The target was an outer membrane protein with a beta-barrel domain from Mangrovibacterium, possibly represented here by a single domain.

Target sequence: MKQIALLFVAIAFAISAEAQEKNKEFKRSDIEFGLGMTFGADNNLYNNGGIGPYLRFEYRYNLKSIPIDLGFQTARSVLKISSDTDDNNKVDTDFIISNYHFFKKHNFDLYGGIGAGLVDFDYFGGSVRVGAKMVKHLNLTLEYMLLQQEDSHAVIALGFFF

Starting binder sequence: NNIRKKLLEIRRKFMIKLAKSPVKKLYKIIKEEIKKGADGDDDDDDEEEAEKLLKILMKIIYKALKEIF

Predicted starting complex, target first:
Amino acid sequence: MKQIALLFVAIAFAISAEAQEKNKEFKRSDIEFGLGMTFGADNNLYNNGGIGPYLRFEYRYNLKSIPIDLGFQTARSVLKISSDTDDNNKVDTDFIISNYHFFKKHNFDLYGGIGAGLVDFDYFGGSVRVGAKMVKHLNLTLEYMLLQQEDSHAVIALGFFF
Amino acid sequence: NNIRKKLLEIRRKFMIKLAKSPVKKLYKIIKEEIKKGADGDDDDDDEEEAEKLLKILMKIIYKALKEIF
């Protein structure tokens, strides 16, 4: 746990140093790769339900005149019902997303947002999210995926965007 | 149906390919910053420990990608 936390700090510092040297302009678009964890699948928050890995790609277009972005998220969640690794389910989501940036400073940007689109190319789902973009290259997101029945889950993820 | 399953498999393979580049870029960026941090300060133990942590991070990332796909 401490070693993983130290490593995330080192990653953030490394990206911060490179970003400060190069980051002199407003970027219109973000292209993001994110990794994280799923939890709370099958309403299992009370029973310390399983934690699975998560991956996403996001493209976001930042509007100039209002603090809103519009984008697309493609993601894959591995959902685990218990701490055991025997039972899992994989869910693919392809969502249009929009985020409202309610607090912005030079290296720190807070937002809340929503998403909606296709789940497993089968049915429509949605999401709500809150997050922080940091040092113009890191995006920490807490997201809840509003899917059918047992597939709804929470995500915490760290994205690296350009 | 069979078409949906084929599309999901194509999507999966595409996402695997798409993930390789940013993972390699992340490794390179961190490795370069470790070298810069160790340069000129005689902190060989700190560099060695940071390299060890980077290897652990890459193991975790590749294990997660294997489980995802």
């Amino acid at each position: 746990m401490k070693q993983i936390a130290l490593l995330f700090v080192a990653i953030a510092f490394a990206i911060s140093a490179e970003a400060q040297e190069k980051n002199k302009e407003f970027k219109r678009s973000d292209i993001e790769f994110g990794l994280g964890m799923t939890f709370g699948a099958d309403n299992n928050l009370y029973n310390n339900g399983g934690i699975g890995p998560y991956l996403r790609f996001e493209y976001r277009y930042n509007l100039k005149s209002i603090p809103i972005d519009l984008g697309f998220q493609t993601a894959r969640s591995v959902l685990k019902i218990s701490s055991d690794t025997d039972d899992n389910n994989k869910v693919d989501t392809d969502f249009i997303i929009s985020n409202y940036h309610f607090f912005k400073k030079h290296n720190f940007d807070l937002y809340g947002g929503i998403g909606a689109g296709l789940v497993d190319f089968d049915y429509f789902g949605g999401s709500v999210r809150v997050g922080a973009k940091m040092v113009k290259h890191l995006n920490l997101t807490l997201e809840y995926m509003l899917l059918q029945q047992e597939d709804s889950h929470a995500v915490i993820a760290l994205g690296f965007f350009f | 149906n069979n078409i949906r399953k084929k599309l999901l498999e194509i999507r999966r393979k595409f996402m695997i390919k798409l993930a390789k580049s940013p993972v390699k870029k992340l490794y390179k960026i961190i490795k370069e910053e470790i070298k810069k941090g160790a340069d000129g300060d005689d902190d060989d133990d700190d560099e060695e420990e940071a390299e060890k942590l980077l290897k652990i991070l890459m193991k975790i990332i590749y294990k997660a990608l294997k489980e995802i796909f």

None of these binders was made or assayed, and all structures and effects on binding are predictions.

## Variant 1: L57S and F69I

With L57S and F69I, the binder was predicted to bind far worse. Its Leu57 had grazed target Leu7 and Ile11, while its terminal Phe69 had rested against target Leu55 and Arg76. Both mutations reduced hydrophobic surface, but the variant could not be placed reliably, leaving the cause uncertain. The starting design remained the parent sequence.

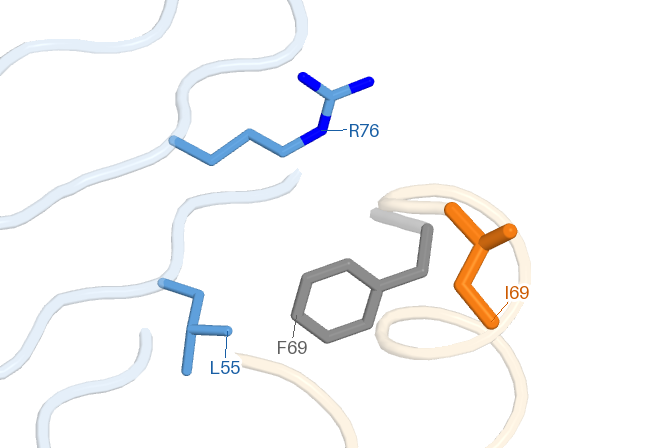
F69I near target Leu55 and Arg76, with the old side chain in gray, the new one in orange and target residues in blue. Dashes in these pictures mark polar contacts in a single prediction; some don't hold up in repeat predictions, and the text doesn't count them.

## Variant 2: F14M and L18M

F14M and L18M were predicted to boost binding. Both lay in the binder's first helix, where position 14 had no persistent target contact before or after, and Met18 met target Phe57 as leucine had. Flexible methionine may have fitted better, although the contacts did not explain the gain. This variant became the parent sequence.

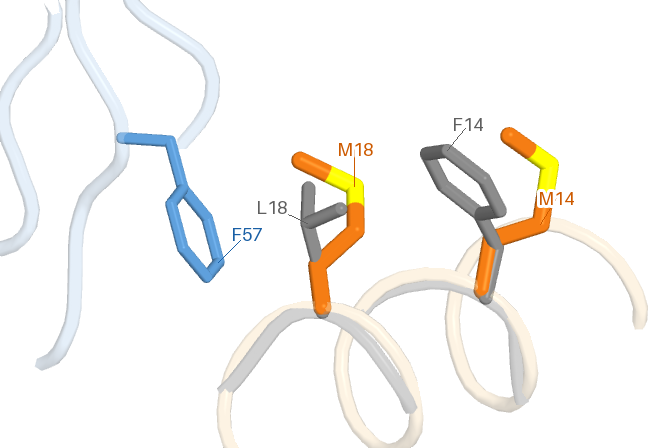
L18M and F14M, shown with target Phe57.

## Variant 3: R11L and F69Y

The model made binding far less likely after R11L and F69Y. Binder Arg11 had formed salt bridges with target Asp92 and Asp94 and hydrogen bonds with Thr74 and the backbone of Ala75 and Thr93. Leucine could supply none of these, which probably mattered more than the hydroxyl added at position 69. No dependable complex emerged, and neither mutation was kept.

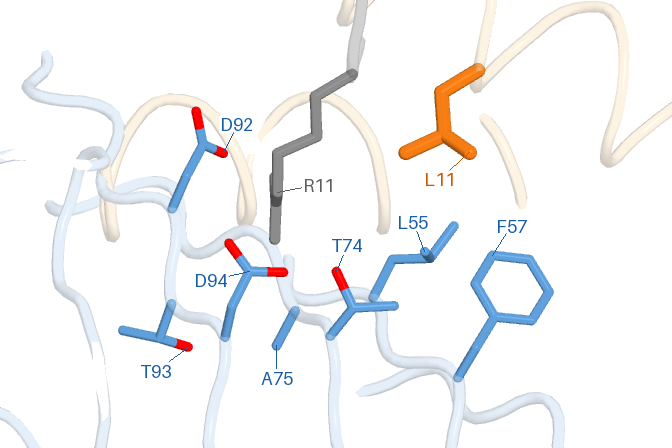
R11L, overlaid on the earlier design's pose, with target Thr74, Ala75, Asp92, Thr93 and Asp94.

## Variant 4: L7N and L26M

The pair L7N and L26M was predicted to diminish binding and was discarded. Binder position 7 still touched target Phe121, and position 26 still touched target Phe160. Polar asparagine may have been a poorer partner than leucine for an aromatic ring, but the unchanged contacts singled out neither mutation.

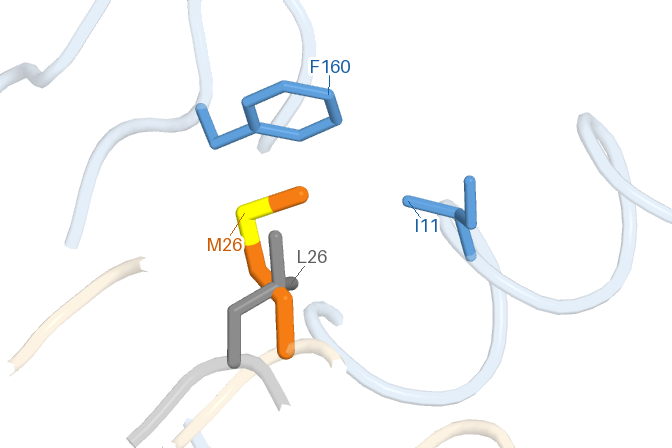
L26M beside target Ile11 and Phe160.

## Variant 5: L8H and A64V

A variant carrying L8H and A64V was predicted to bind much worse. Binder Leu8 had lain against target Asp92, Asp120 and Phe121, and histidine added hydrogen bonds to Asp92 and the Asp120 backbone. However, binder Arg4 traded its contacts with that backbone and Phe121 for a salt bridge to target Asp122, and binder Arg12 left target Arg76. Position 64 still only brushed target Pro53. The disturbance nearby may have outweighed the new bonds, and the parent sequence was retained.

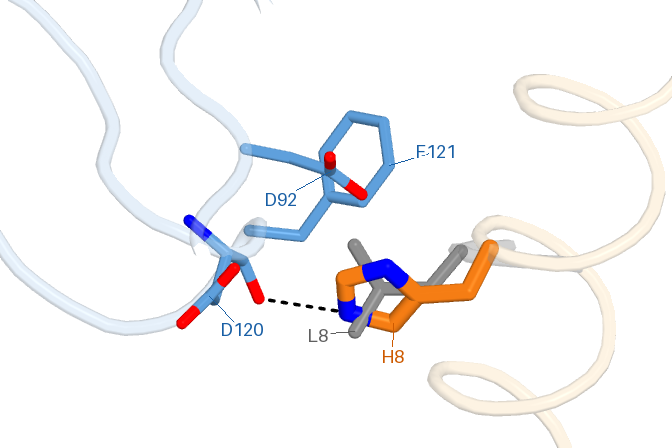
L8H among target Asp92, Asp120 and Phe121.

## Variant 6: N1G and L8K

N1G and L8K left predicted binding about the same. The binder's first residue stayed clear of the target. Lys8 kept contact with target Phe121 and formed salt bridges to Asp92 and Asp120, while binder Arg4 lost its hydrogen bond to the Asp120 backbone. A positive charge thus seemed acceptable in this acidic patch, without net benefit. Neither mutation was adopted.

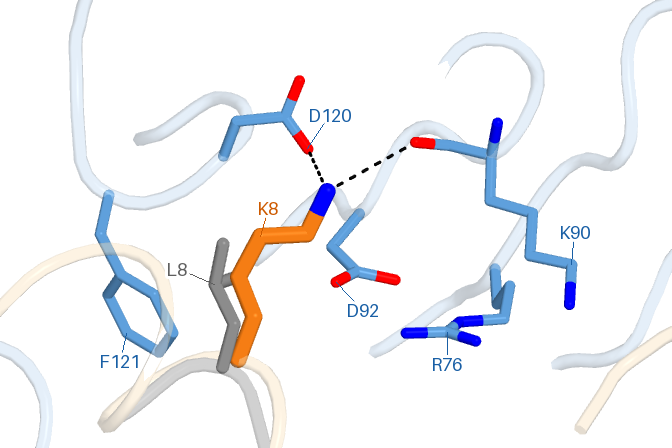
L8K with target Asp92, Asp120 and Phe121, the old binder overlaid on the new pose.

## Variant 7: R4K and V23T

By the model, R4K and V23T made the binder less likely to bind. Its Arg4 had hydrogen-bonded to the backbone of target Asp120 and contacted Phe121 and Asp122, whereas lysine offered only a salt bridge to Asp122. The more polar Thr23 largely lost valine's contact with target Phe33, and binder Lys25 came near the like-charged target Lys22. Any of these could have outweighed new contacts from binder Ile29 to target Ala14 and Glu18. The variant was dropped.

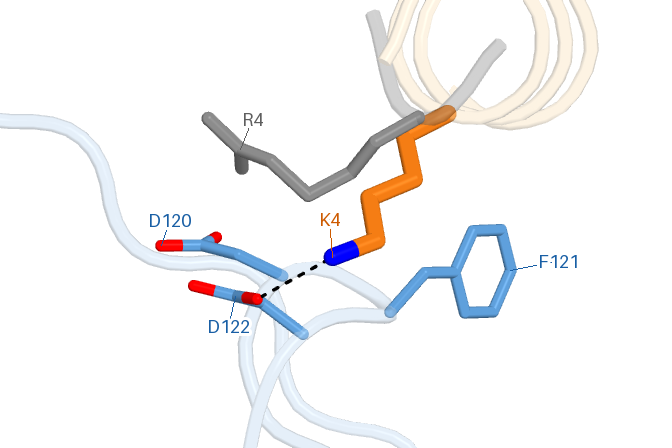
R4K next to target Asp120, Phe121 and Asp122.

## Variant 8: I61A and I68L

Combining I61A with I68L was predicted to diminish binding sharply. In the binder's second helix, Ala61 no longer reached target Leu35. Leu68 preserved isoleucine's contacts with target Pro53, Tyr54, Leu55, Arg76 and Val78, including the hydrogen bond from its backbone to Arg76. Binder Met15 also left target Phe57. Lost hydrophobic bulk at position 61 seemed the likelier cause, and the parent sequence stood.

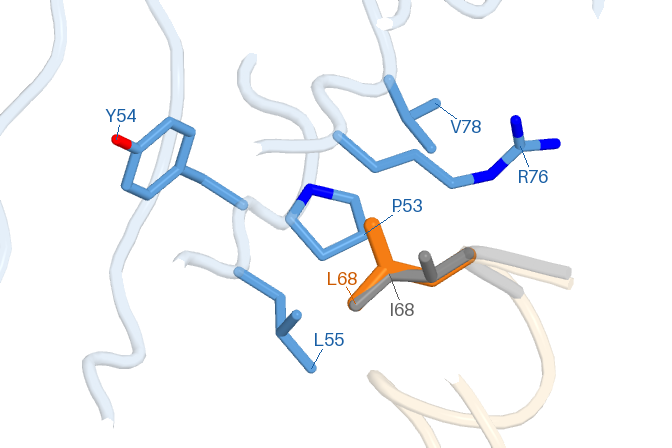
I68L against target Pro53, Tyr54, Leu55, Arg76 and Val78.

## Variant 9: R11K and I30V

Binding was predicted to be far worse with R11K and I30V, which were both rejected. Binder Lys11 reproduced arginine's hydrogen bonds and its salt bridges to target Asp92 and Asp94, but the shorter Val30 lost contact with target Ile11. Binder Met15 shifted from target Phe57 to Leu55, and binder Arg12 faced possible repulsion from target Arg76. Arginine's broad guanidinium group may have held the helix more precisely, although the contacts did not clearly account for so large a loss.

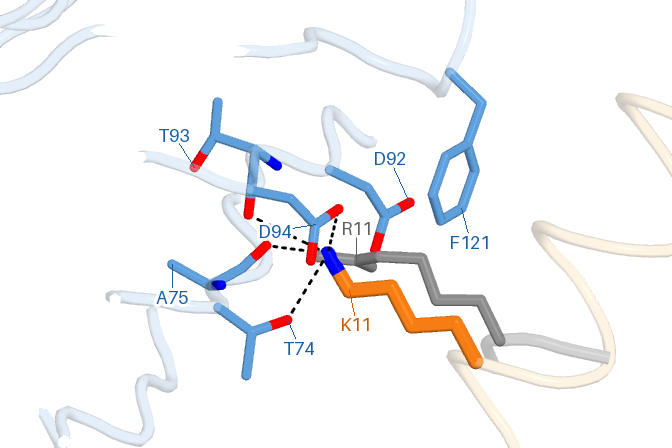
R11K among target Thr74, Ala75, Asp92, Thr93, Asp94 and Phe121.

## Variant 10: L53F and L65K

L53F and L65K yielded a binder much less likely to bind, by the model. Phe53 lost leucine's contact with target Gln3, and Lys65 lost leucine's light contacts with target Leu35 and Leu55. Binder Ile68 also separated from target Tyr54. A charge beside these target leucines, or a bulky ring at position 53, may have unsettled the second helix. The parent sequence was unchanged.

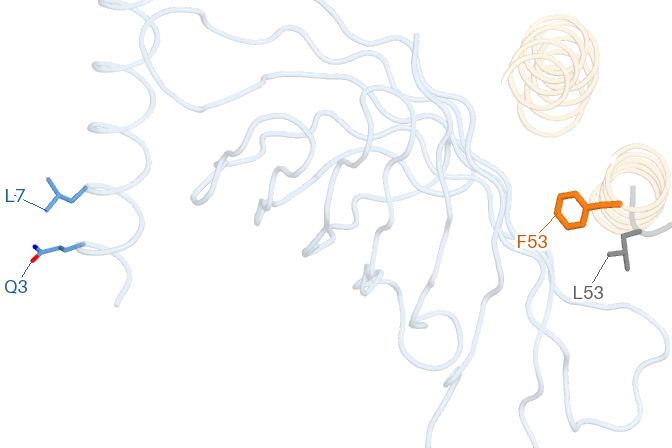
L53F near target Gln3 and Leu7.

## Variant 11: L65A and F69R

The binder with L65A and F69R was predicted to bind worse. Ala65 made no lasting target contact, and Arg69 gave up target Leu55 and only skimmed Arg76 and Lys90, both positively charged like itself. Binder Met15 and Ala19 moved onto Leu55, while binder Ile61 and Ile68 lost target Leu35 and Tyr54, respectively. This end of the helix appeared to need hydrophobic side chains, and the mutations were not retained.

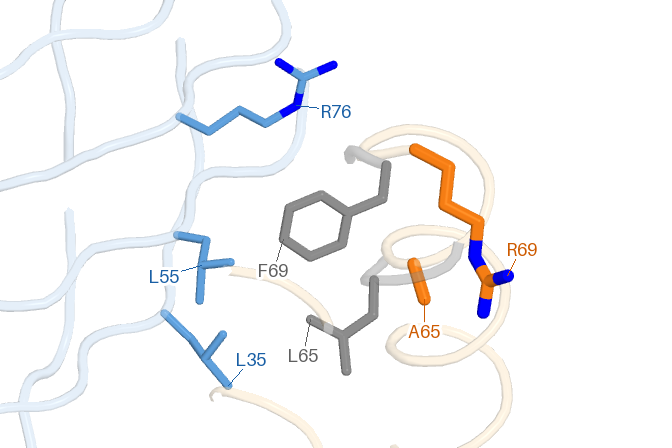
F69R and L65A with target Leu35, Leu55 and Arg76.

## Variant 12: E33A and I68L

Predicted binding was essentially unchanged by E33A and I68L, so the parent sequence stayed. Binder position 33 still touched target Ala14, and Leu68 again kept isoleucine's contacts, although binder Met15 left target Phe57 and binder Phe69 left target Leu55. The apparent tolerance of Leu68 pointed further toward I61A as the main liability in variant 8.

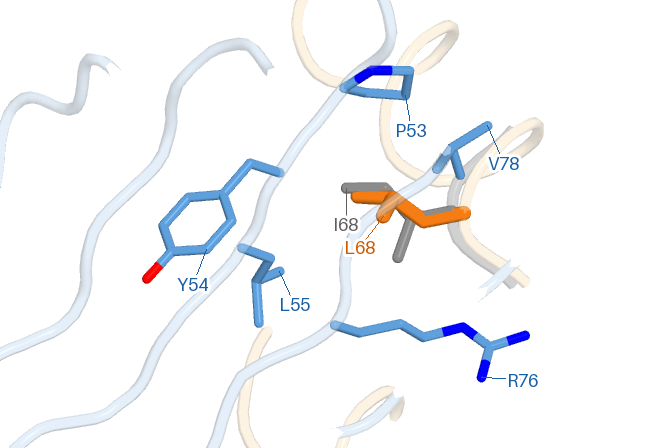
I68L with target Pro53, Tyr54, Leu55, Arg76 and Val78.

## Variant 13: R11Y and L65E

R11Y together with L65E was predicted to diminish binding greatly. Tyrosine removed the binder's positive charge facing target Asp92 and Asp94, and glutamate put a charge where leucine had bordered target Leu35 and Leu55. Either could have been responsible, as the model found no trustworthy binding arrangement. Both were discarded.

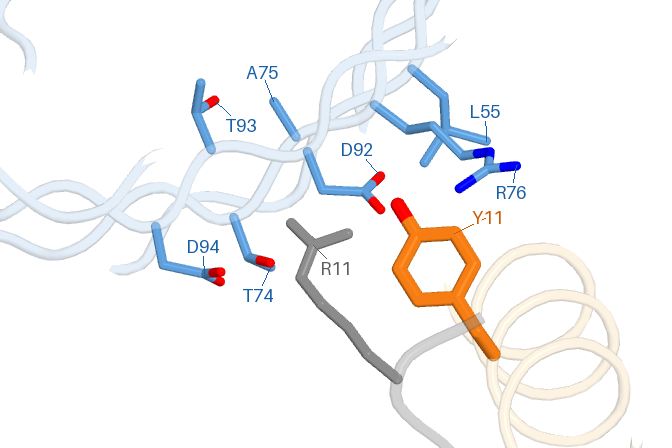
R11Y, superimposed on the earlier design's pose, with target Thr74, Ala75, Asp92, Thr93 and Asp94.

## Variant 14: R11N and M15N

After R11N and M15N, the binder was predicted to bind far worse. Short, neutral asparagine was unlikely to replace either Arg11 at the target's aspartates or Met15 against target Phe57 and Ala75. As with the other uncharged replacements of Arg11, the binder's position on the target remained unresolved. The parent sequence was kept.

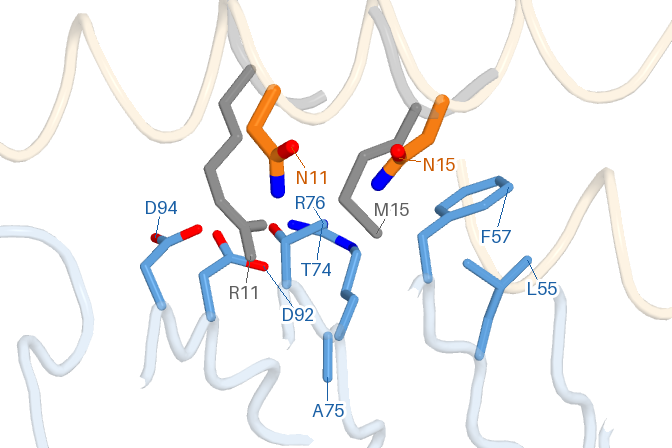
R11N and M15N, overlaid on the earlier design's pose, with target Phe57, Thr74, Ala75, Asp92 and Asp94.

## Variant 15: M18L and L26I

With M18L and L26I, the binder was about as likely to bind as before, by the model. Its positions 18 and 26 maintained their contacts with target Phe57 and Phe160, respectively, suggesting that similar nonpolar residues were interchangeable there. Restoring Leu18 at no evident cost hinted that F14M mattered more in variant 2, though L26I confounded the comparison. Neither mutation was carried forward.

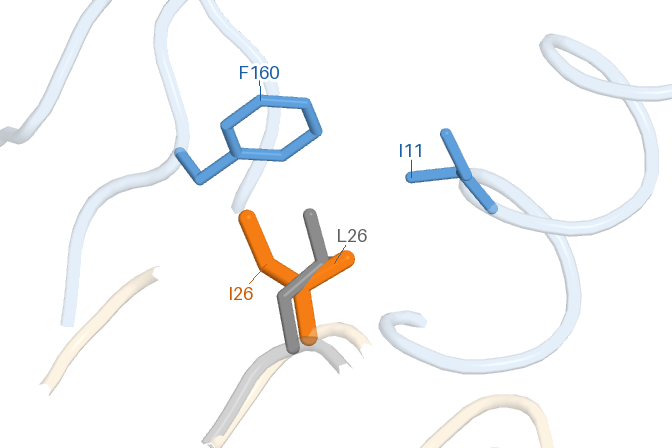
L26I beside target Ile11 and Phe160.

## Variant 16: R12Q and A64T

R12Q and A64T were predicted to diminish binding and were set aside. Binder Gln12 hydrogen-bonded to target Arg76, which arginine had simply lain against, and Thr64 remained marginal to target Pro53. Binder Glu67 lost Pro53 and its salt bridge to target Lys80, while binder Phe69 exchanged Arg76 for a backbone hydrogen bond to target Lys90. Threonine, like the valine in variant 5, is beta-branched and may have strained the helix.

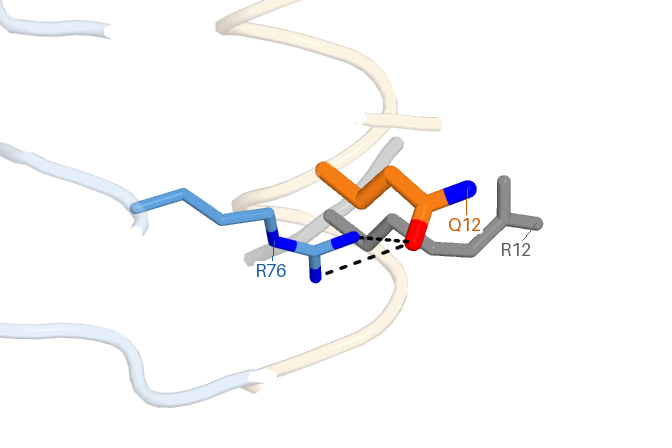
R12Q next to target Arg76.

## Variant 17: P22A and A64M

The binder bearing P22A and A64M was predicted to bind better. Ala22 kept proline's contact with target Phe33, and the longer Met64 extended lightly beyond target Pro53 to Leu35, Gly36 and Tyr54. Binder Ile29 gained target Phe162, while binder Met15 and Ala19 lost target Phe57 and Phe33, respectively. Removing a helical proline, adding a flexible hydrophobic side chain, or both may have helped. Both mutations were kept.

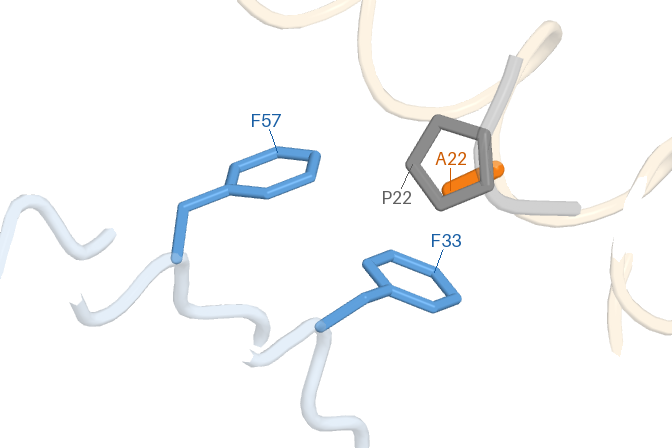
P22A with target Phe33 and Phe57, the old binder overlaid on the new pose.

## Final design and target preferences

Variant 17 was the best design overall. It carried F14M, L18M, P22A and A64M, had a confidently modelled interface, and was predicted to bind far better than the starting design. Its Met14 and Met18 both contacted target Phe8.

Final binder sequence: NNIRKKLLEIRRKMMIKMAKSAVKKLYKIIKEEIKKGADGDDDDDDEEEAEKLLKILMKIIYKMLKEIF

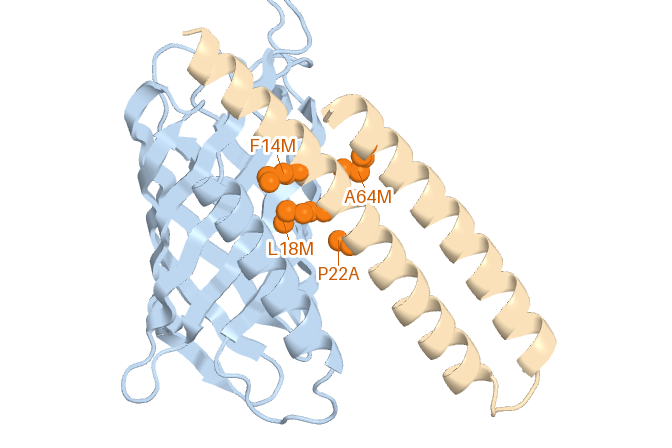
The final complex, with the target in pale blue, the binder in pale orange and side chains that differ from the start as orange spheres.

The predictions favored arginine at binder position 11, linking target Asp92 and Asp94 with Thr74, Ala75 and Thr93. Every replacement, even lysine, accompanied a large predicted loss, although always with a second mutation. Nearby, they favored Arg4, Leu7 and leucine or lysine at position 8 around target Asp120 and Phe121.

Elsewhere, the predictions mainly favored nonpolar binder residues: methionine at 14 and 15, methionine or leucine at 18, Ala22 and Val23 against target Phe33, and leucine or isoleucine at 26 against target Phe160. In the second helix and terminus, Ile61, Met64, Leu65, isoleucine or leucine at 68, and Phe69 suited the target surface around Leu35, Pro53, Leu55 and Arg76, with binder Glu67 pairing with target Lys80.

On the evidence of these paired mutations, the predictions favored avoiding smaller side chains at binder positions 30, 57 and 61, charges at 65 and 69, and beta-branching at 64. New hydrogen bonds or salt bridges brought no predicted gain when existing contacts were lost alongside them.